# Side-chain recognition between a minibinder and a DUF4878 protein

The target was a DUF4878 domain-containing protein from Flavobacteriaceae.

Target sequence: MKNLIMILLVVLSVSCNGQDNNMKDTPIVTVIKLQSSEALLNFDEAKKYIDVEKVFGENPESKKSPQEEWKEMVTFFYNLGDNKKFTNQFKYFNYNITETIDVSNAKVKFAAINQDSHIKEIIYSLDKIKDRWKVTNIQYVN

Starting minibinder, 74 residues: DEAKEELLDQLVRVYVSAQQRLMITYVERYKYENDDDDDDGGVTTRTYDFSEIDDKFRRLEAAYERAREAIEAA

Computed backbone of the complex, before any changes:
Amino acid sequence: MKNLIMILLVVLSVSCNGQDNNMKDTPIVTVIKLQSSEALLNFDEAKKYIDVEKVFGENPESKKSPQEEWKEMVTFFYNLGDNKKFTNQFKYFNYNITETIDVSNAKVKFAAINQDSHIKEIIYSLDKIKDRWKVTNIQYVN
Amino acid sequence: DEAKEELLDQLVRVYVSAQQRLMITYVERYKYENDDDDDDGGVTTRTYDFSEIDDKFRRLEAAYERAREAIEAA
């Protein structure tokens, strides 16, 4: 419980300096906020950045609602122990991130620099809905 | 121990928030330094290499791991 906790709280204090209510988030900022919110199991915040019905709704045979499938997936990754870094590792370890914007459609692609990765690309597709970007599809490419 | 679990949860929130701030700060600085009003071509593409701030991510991760270990050992 020593000074390490205080060091982290100081870092948090610096980070909390920028309260953000920016409705003009770009596609890449939207993806970053989605990943961060999911990593905290903050579904009330995360739902601002994703159209869960579009991402998880393509399987009409599922007995679970898209919302249930989304929360189960996010919770599964959260509970993999040290895998709480799973979403963040895709964001900051050895990835080139490409943001492509075509009017009201966008893609944010994570391309692995490390050739040992089994997942070579993660592609977030976004649509602009009511003046805000939302993730509408997530693809993994080997 | 409920107090230990609450500290671990708060630690994760601090860690994830700090990572988010680092990433957004880098993206916004990149856009400011490279944005020049030439997006009238329809399609805009930007590539970000987050390895430029790997040292900051690694230091933050190391601090997180040390704090987590200290809490679990208590």

All structures and binding changes described here were predicted by computation, not observed in experiments.

## The binder's first helix

The first candidate, with V14->W and R21->D in the binder, was predicted to bind better than the starting design. Both mutations lay in the first helix, where V14 had rested against target L12 and R21 had grazed target S15, C16 and N17. Neither replacement made a steady contact, but the binder shifted: its V16 and Q19 met target F90, and its Q20 formed a hydrogen bond to target S36. The gain may therefore have been indirect. This candidate became the current lead, the base for further mutations until another bettered it.

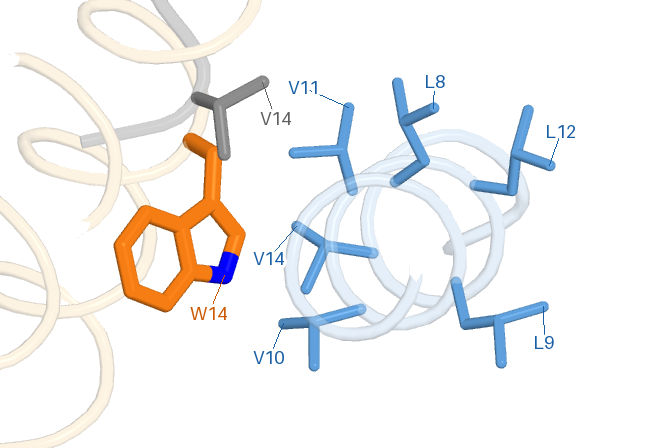
V14->W near target L8 to L12 and V14, with the old side chain in gray, the new one in orange and target residues in blue. Throughout, dashed lines are the polar contacts of just the one model drawn; some don't hold up in repeat predictions, and the text doesn't count them.

With Q20->H, R66->A and R68->N, predicted binding deteriorated. Histidine lay against target I32 and S36 but lacked the glutamine's hydrogen bond to S36, and the binder moved, drawing its V16 and Q19 off target F90. The two second-helix positions had no stable target contact before or after, which made the rigid ring at position 20 the likeliest cause.

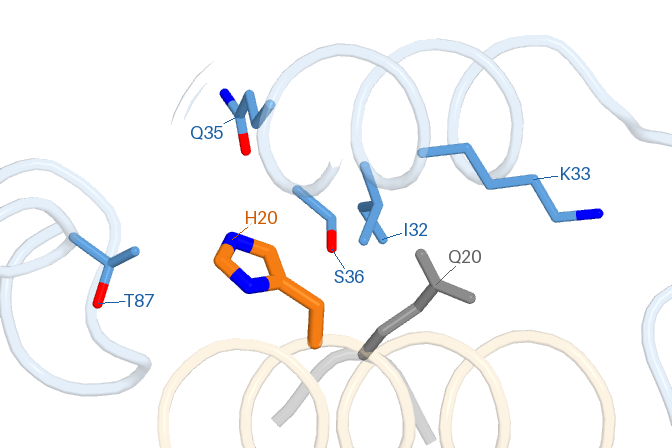
Q20->H with target I32, K33, Q35, S36 and T87.

## The paired strand and the helices beside it

According to the prediction, Q19->M and F50->Y made the binder worse at holding the target. Methionine only brushed target F90, which the glutamine had leaned on. At the start of the second helix, F50 had lain against target I97, whereas tyrosine met target F93, Y95 and I113 and hydrogen-bonded to the backbone of F93 and N94. Its hydroxyl may have drawn the ring from a better, nonpolar seat.

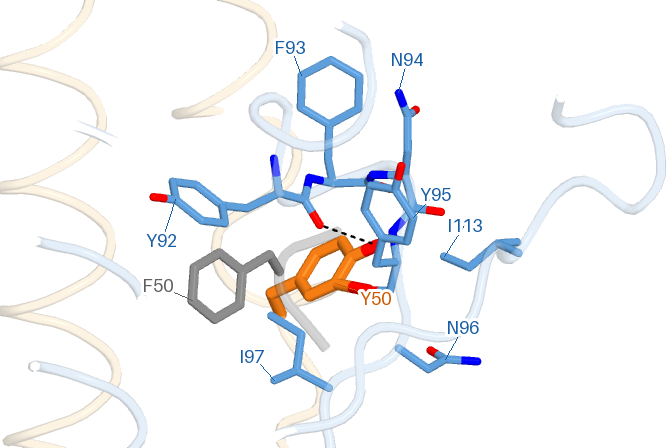
F50->Y with target Y92 to I97 and I113.

The effect of T44->I, Y48->H and R68->Q was computed to be unfavorable for binding. Binder positions 44 and 48 belonged to a strand that paired with a target strand, and both kept their backbone hydrogen bonds, to target I101 and I97. Histidine still touched target I28 but, being shorter, lacked the tyrosine's hydrogen bond to target E99, a plausible source of the loss. Binder Q68 merely skimmed target K85.

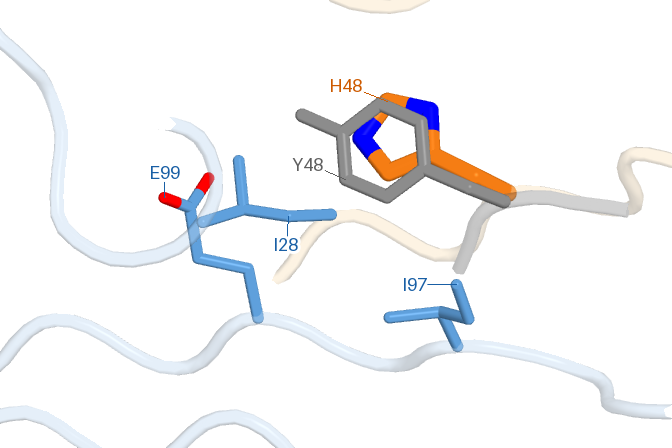
Y48->H with target I28, I97 and E99.

Together, K31->T and T47->Q amounted to a neutral change in the prediction. Binder K31, in the first helix, gave up its hydrogen bond to target T26, and strand residue T47 its bond to target T98. The binder resettled, leaving target F90 while its Y48 pressed against target E99 and its F50 against target I28. Either the lost bonds mattered little or the new packing compensated. The current lead stayed.

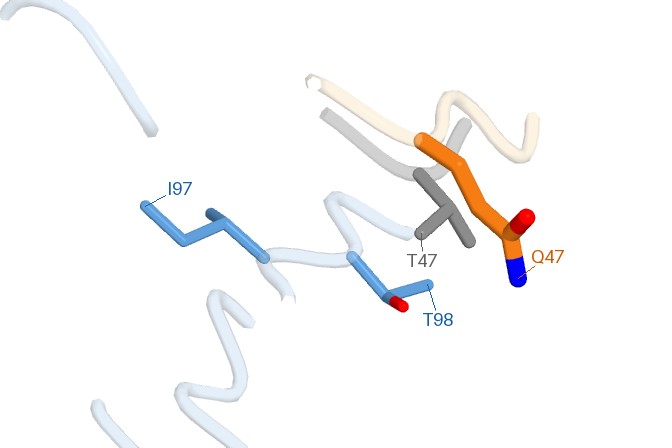
T47->Q with target I97 and T98.

A candidate carrying R46->G and D54->N was likely a poorer binder than the current lead, by the model's estimate. Glycine kept the strand's backbone bond to target E99 but removed the arginine's salt bridge to it, and its flexibility generally suits strands poorly. Binder N54 settled against target F93 and binder K31 picked up a salt bridge to E99, apparently without making up the difference.

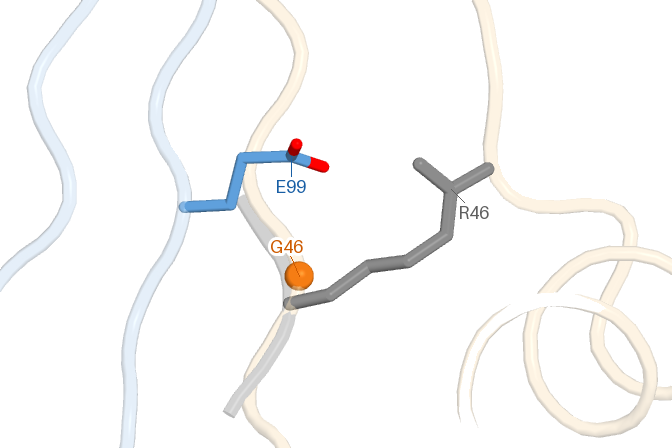
R46->G opposite target E99.

## Around target T26 and F93

After K31->R, R58->Y and R66->Q, modelled binding remained comparable, and the mutations were not kept. Arginine hardly reached target T26, again suggesting that the lysine's hydrogen bond was dispensable. In the second helix, Y58 gained an aromatic contact with target F93, while Q66 stayed clear of the target. The first helix's contacts with target F90 disappeared, with no net predicted penalty.

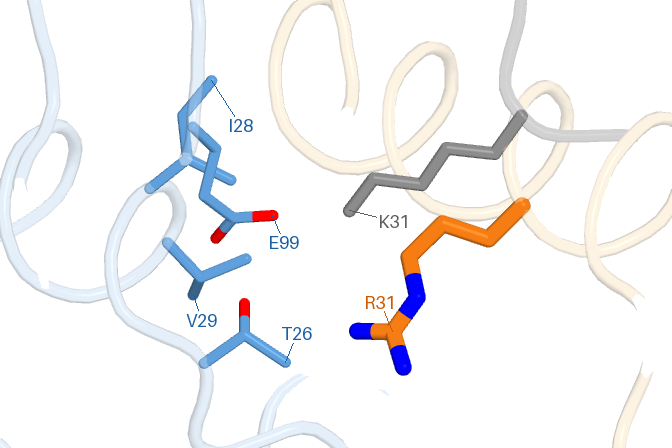
K31->R with target T26, I28, V29 and E99.

The model indicated that E28->A, V43->Y and F50->W made the binder far worse at holding the target. Each position gained a neighbor: A28 in the first helix touched target M23, Y43 on the strand added target T100 to D102, and W50 added target Y92 to I97. Binder K31 lost its bond to target T26, but the contacts did not explain so large a drop. As with tyrosine, a larger ring at position 50 may have fitted poorly.

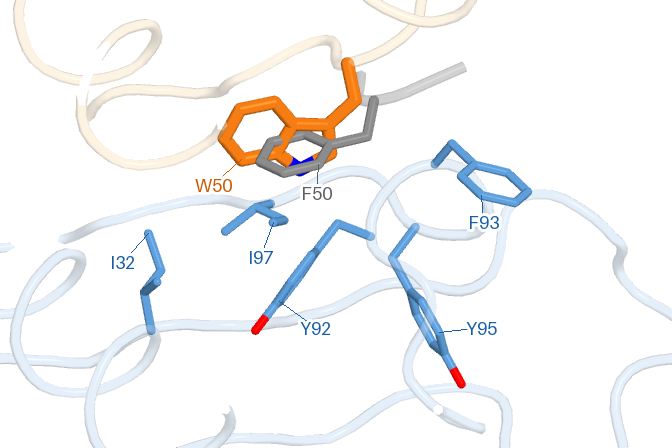
F50->W with target I32, Y92, F93, Y95 and I97.

For V12->I, K31->Y and T44->F, the predicted effect on binding was unfavorable. In the first helix, isoleucine made only glancing contact with target F86, which the valine had rested on, and tyrosine lay against target T26 without a hydrogen bond. On the strand, F44 added side-chain contact with target I101, while binder T47 lost its bond to target T98. No single mutation could be blamed.

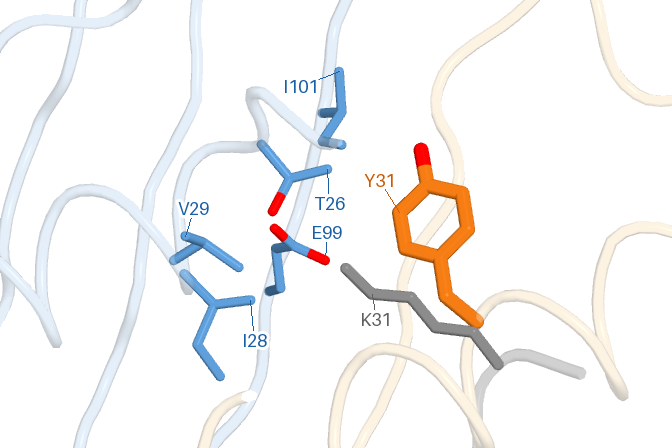
K31->Y with target T26, I28, V29, E99 and I101.

The combination of M23->L, K31->I and D40->N came out as a predicted improvement. Binder M23 had touched target I32 and F90; leucine kept I32 and, as the binder shifted, met target N88 and Y92. Binder I31 traded the hydrogen bond to target T26 for packing against T26 and K24, while the loop residue N40 remained out of contact. Binder Q20 also gained target I32. Branched nonpolar side chains may have seated the helix more snugly, although none was tested alone. All three mutations passed into the new current lead.

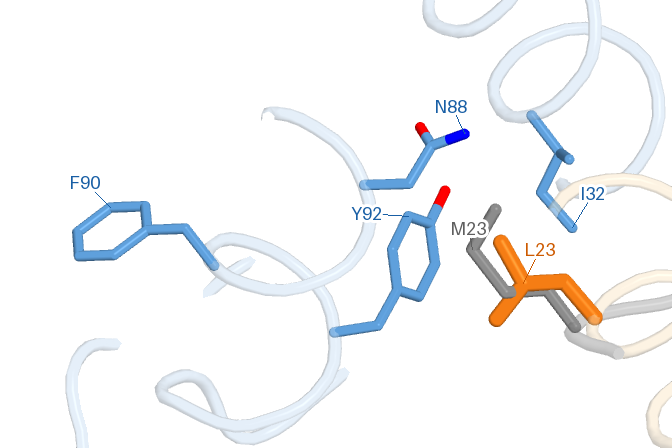
M23->L with target I32, N88, F90 and Y92.

## Charged and nonpolar positions across the interface

With S17->A and T44->L, the binder was expected to be on par with the current lead, which was retained. Position 17 made no lasting target contact in either form. Leucine preserved the backbone bond to target I101 and added nonpolar contact with it, as phenylalanine had. Extra packing at this strand position appeared to bring little.

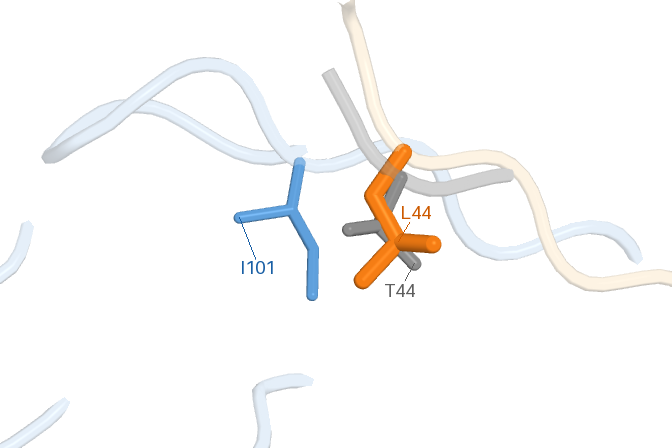
T44->L beside target I101.

Computed binding deteriorated after R46->Q and E61->D. Neutral glutamine maintained the backbone pairing with target E99 but could not form the salt bridge. In the second helix, D61 made a salt bridge to target K85, where the glutamate had only grazed target Q89. As with glycine at position 46, a new charge pair elsewhere did not seem to replace the arginine's.

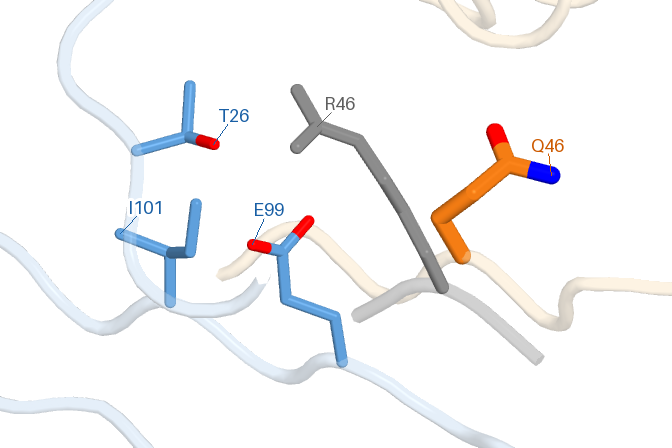
R46->Q with target T26, E99 and I101.

According to the prediction, L11->W, R13->A and Q19->E, all in the first helix, weakened the binder's hold. W11 found no steady partner, and A13 still touched target L40. Glutamate lost the glutamine's contact with target N88, and binder L23 lost N88 as well. A charged group may have been harder to accommodate there than a neutral amide.

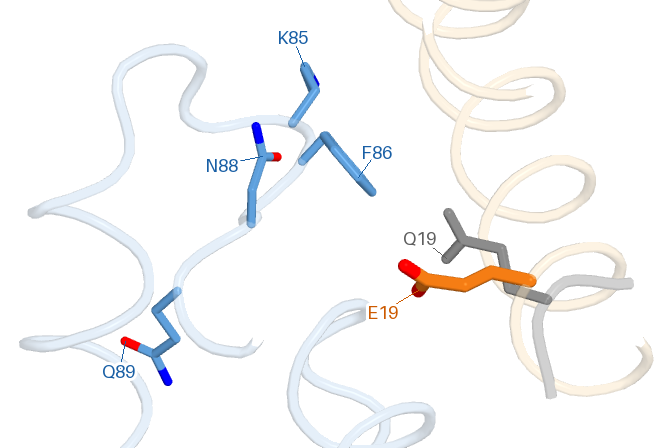
Q19->E with target K85, F86, N88 and Q89.

The modelled effect of D21->E and I53->M was unfavorable. The longer acid in the first helix just reached target G18 and Q19, while methionine in the second helix lost the isoleucine's faint contact with target F93. Binder L23 and F57 parted from target N88 and Q89, respectively. The slight changes at the mutated sites offered no clear explanation.

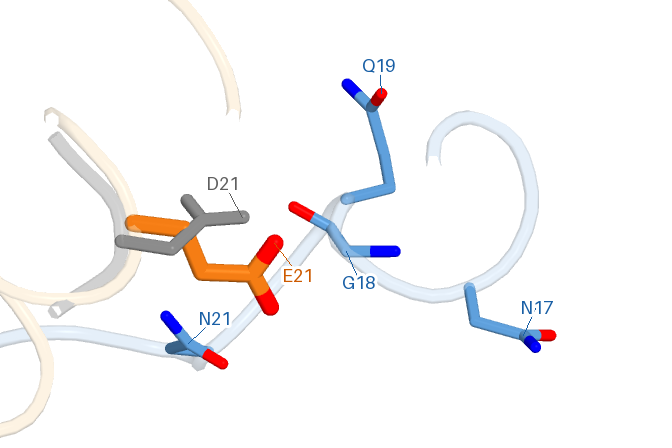
D21->E with target N17, G18, Q19 and N21.

## Target S36, E99 and the second helix

Taken together, D1->V, Q20->N and Y48->W were a large predicted setback. The binder's N-terminal residue was out of contact either way. Shorter N20 kept the hydrogen bond to target S36 but no longer reached target I32 or K33. W48 lay against target I28, I97 and E99 yet, like histidine, lacked the side-chain hydrogen bond to E99. The binder shifted, and its I24 left target V29. Both interface mutations probably contributed.

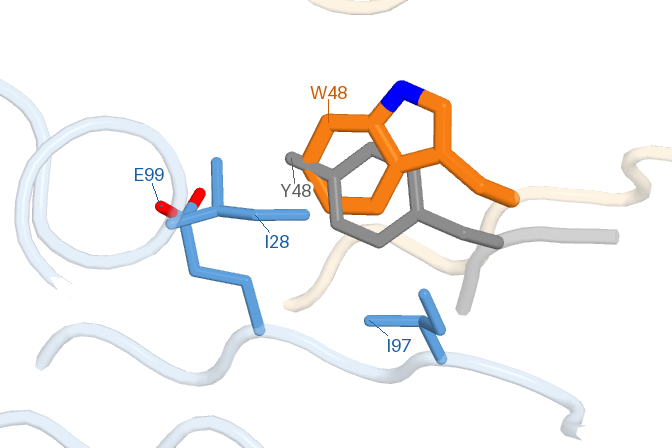
Y48->W with target I28, I97 and E99.

A candidate with R46->K, A67->W and A70->M was predicted to be a poorer binder than the current lead. Lysine retained the positive charge and the backbone bond, but formed no salt bridge to target E99, suggesting that arginine's reach and broad guanidinium group mattered. In the second helix, W67 gained target L4 and L8, while M70 lost the alanine's light touch on L4.

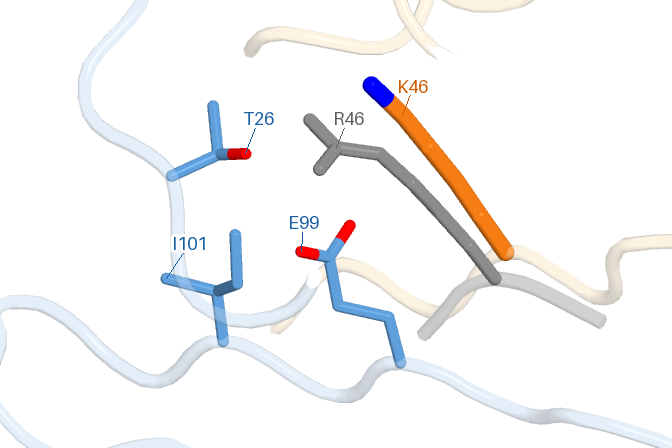
R46->K with target T26, E99 and I101.

Following R13->V, D54->M and A74->I, predicted binding remained comparable. Binder V13 still met target L40, and M54 met target F93 as the aspartate had, so neither contact seemed to require a charge. The C-terminal I74 lost the alanine's contact with target L4. These mutations were not adopted.

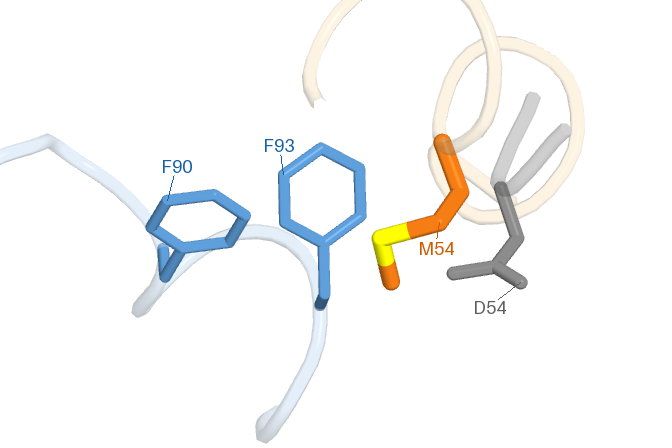
D54->M with target F90 and F93.

## What the target wants from a binder

The best design overall carried V14->W, R21->D, M23->L, K31->I and D40->N. It was predicted to bind far better than the start, with a confidently modelled interface in which binder W14 hydrogen-bonded to target S15.

Final sequence: DEAKEELLDQLVRWYVSAQQDLLITYVERYIYENDDDDDNGGVTTRTYDFSEIDDKFRRLEAAYERAREAIEAA

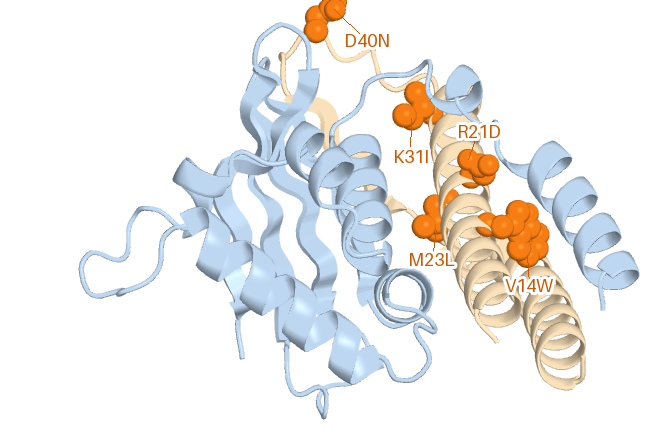
The final complex, with the target in pale blue, the binder in pale orange and side chains that differ from the start as orange spheres.

The predictions favored a binder strand paired through its backbone with target I97, E99 and I101, with side-chain bonds to E99 from binder R46 and Y48. Every candidate that replaced either residue broke that bond and fared worse, although other mutations always accompanied the change.

In the binder's first helix, they favored neutral Q19 beside target N88, and Q20, long enough to lie along target I32 and K33 while hydrogen-bonding to S36. Nonpolar side chains completed this face: binder V16 against target S36 and L40, L23 against I32 and Y92, I24 and V27 against the target helix bearing I28 and V29, and I31 against K24 and T26. In the second helix, binder F50 suited target I28, Y92 and I97, while binder F57 covered target Q89 and F93.

Binder positions 13, 44 and 54 appeared more forgiving, each accepting a nonpolar replacement in a neutral candidate. The predictions argued against shortening Q20, enlarging F50, exchanging Y48 for another ring, or treating lysine as equivalent to R46. Added contacts alone were a poor guide, since bulky aromatics often gained neighbors in candidates expected to bind less well.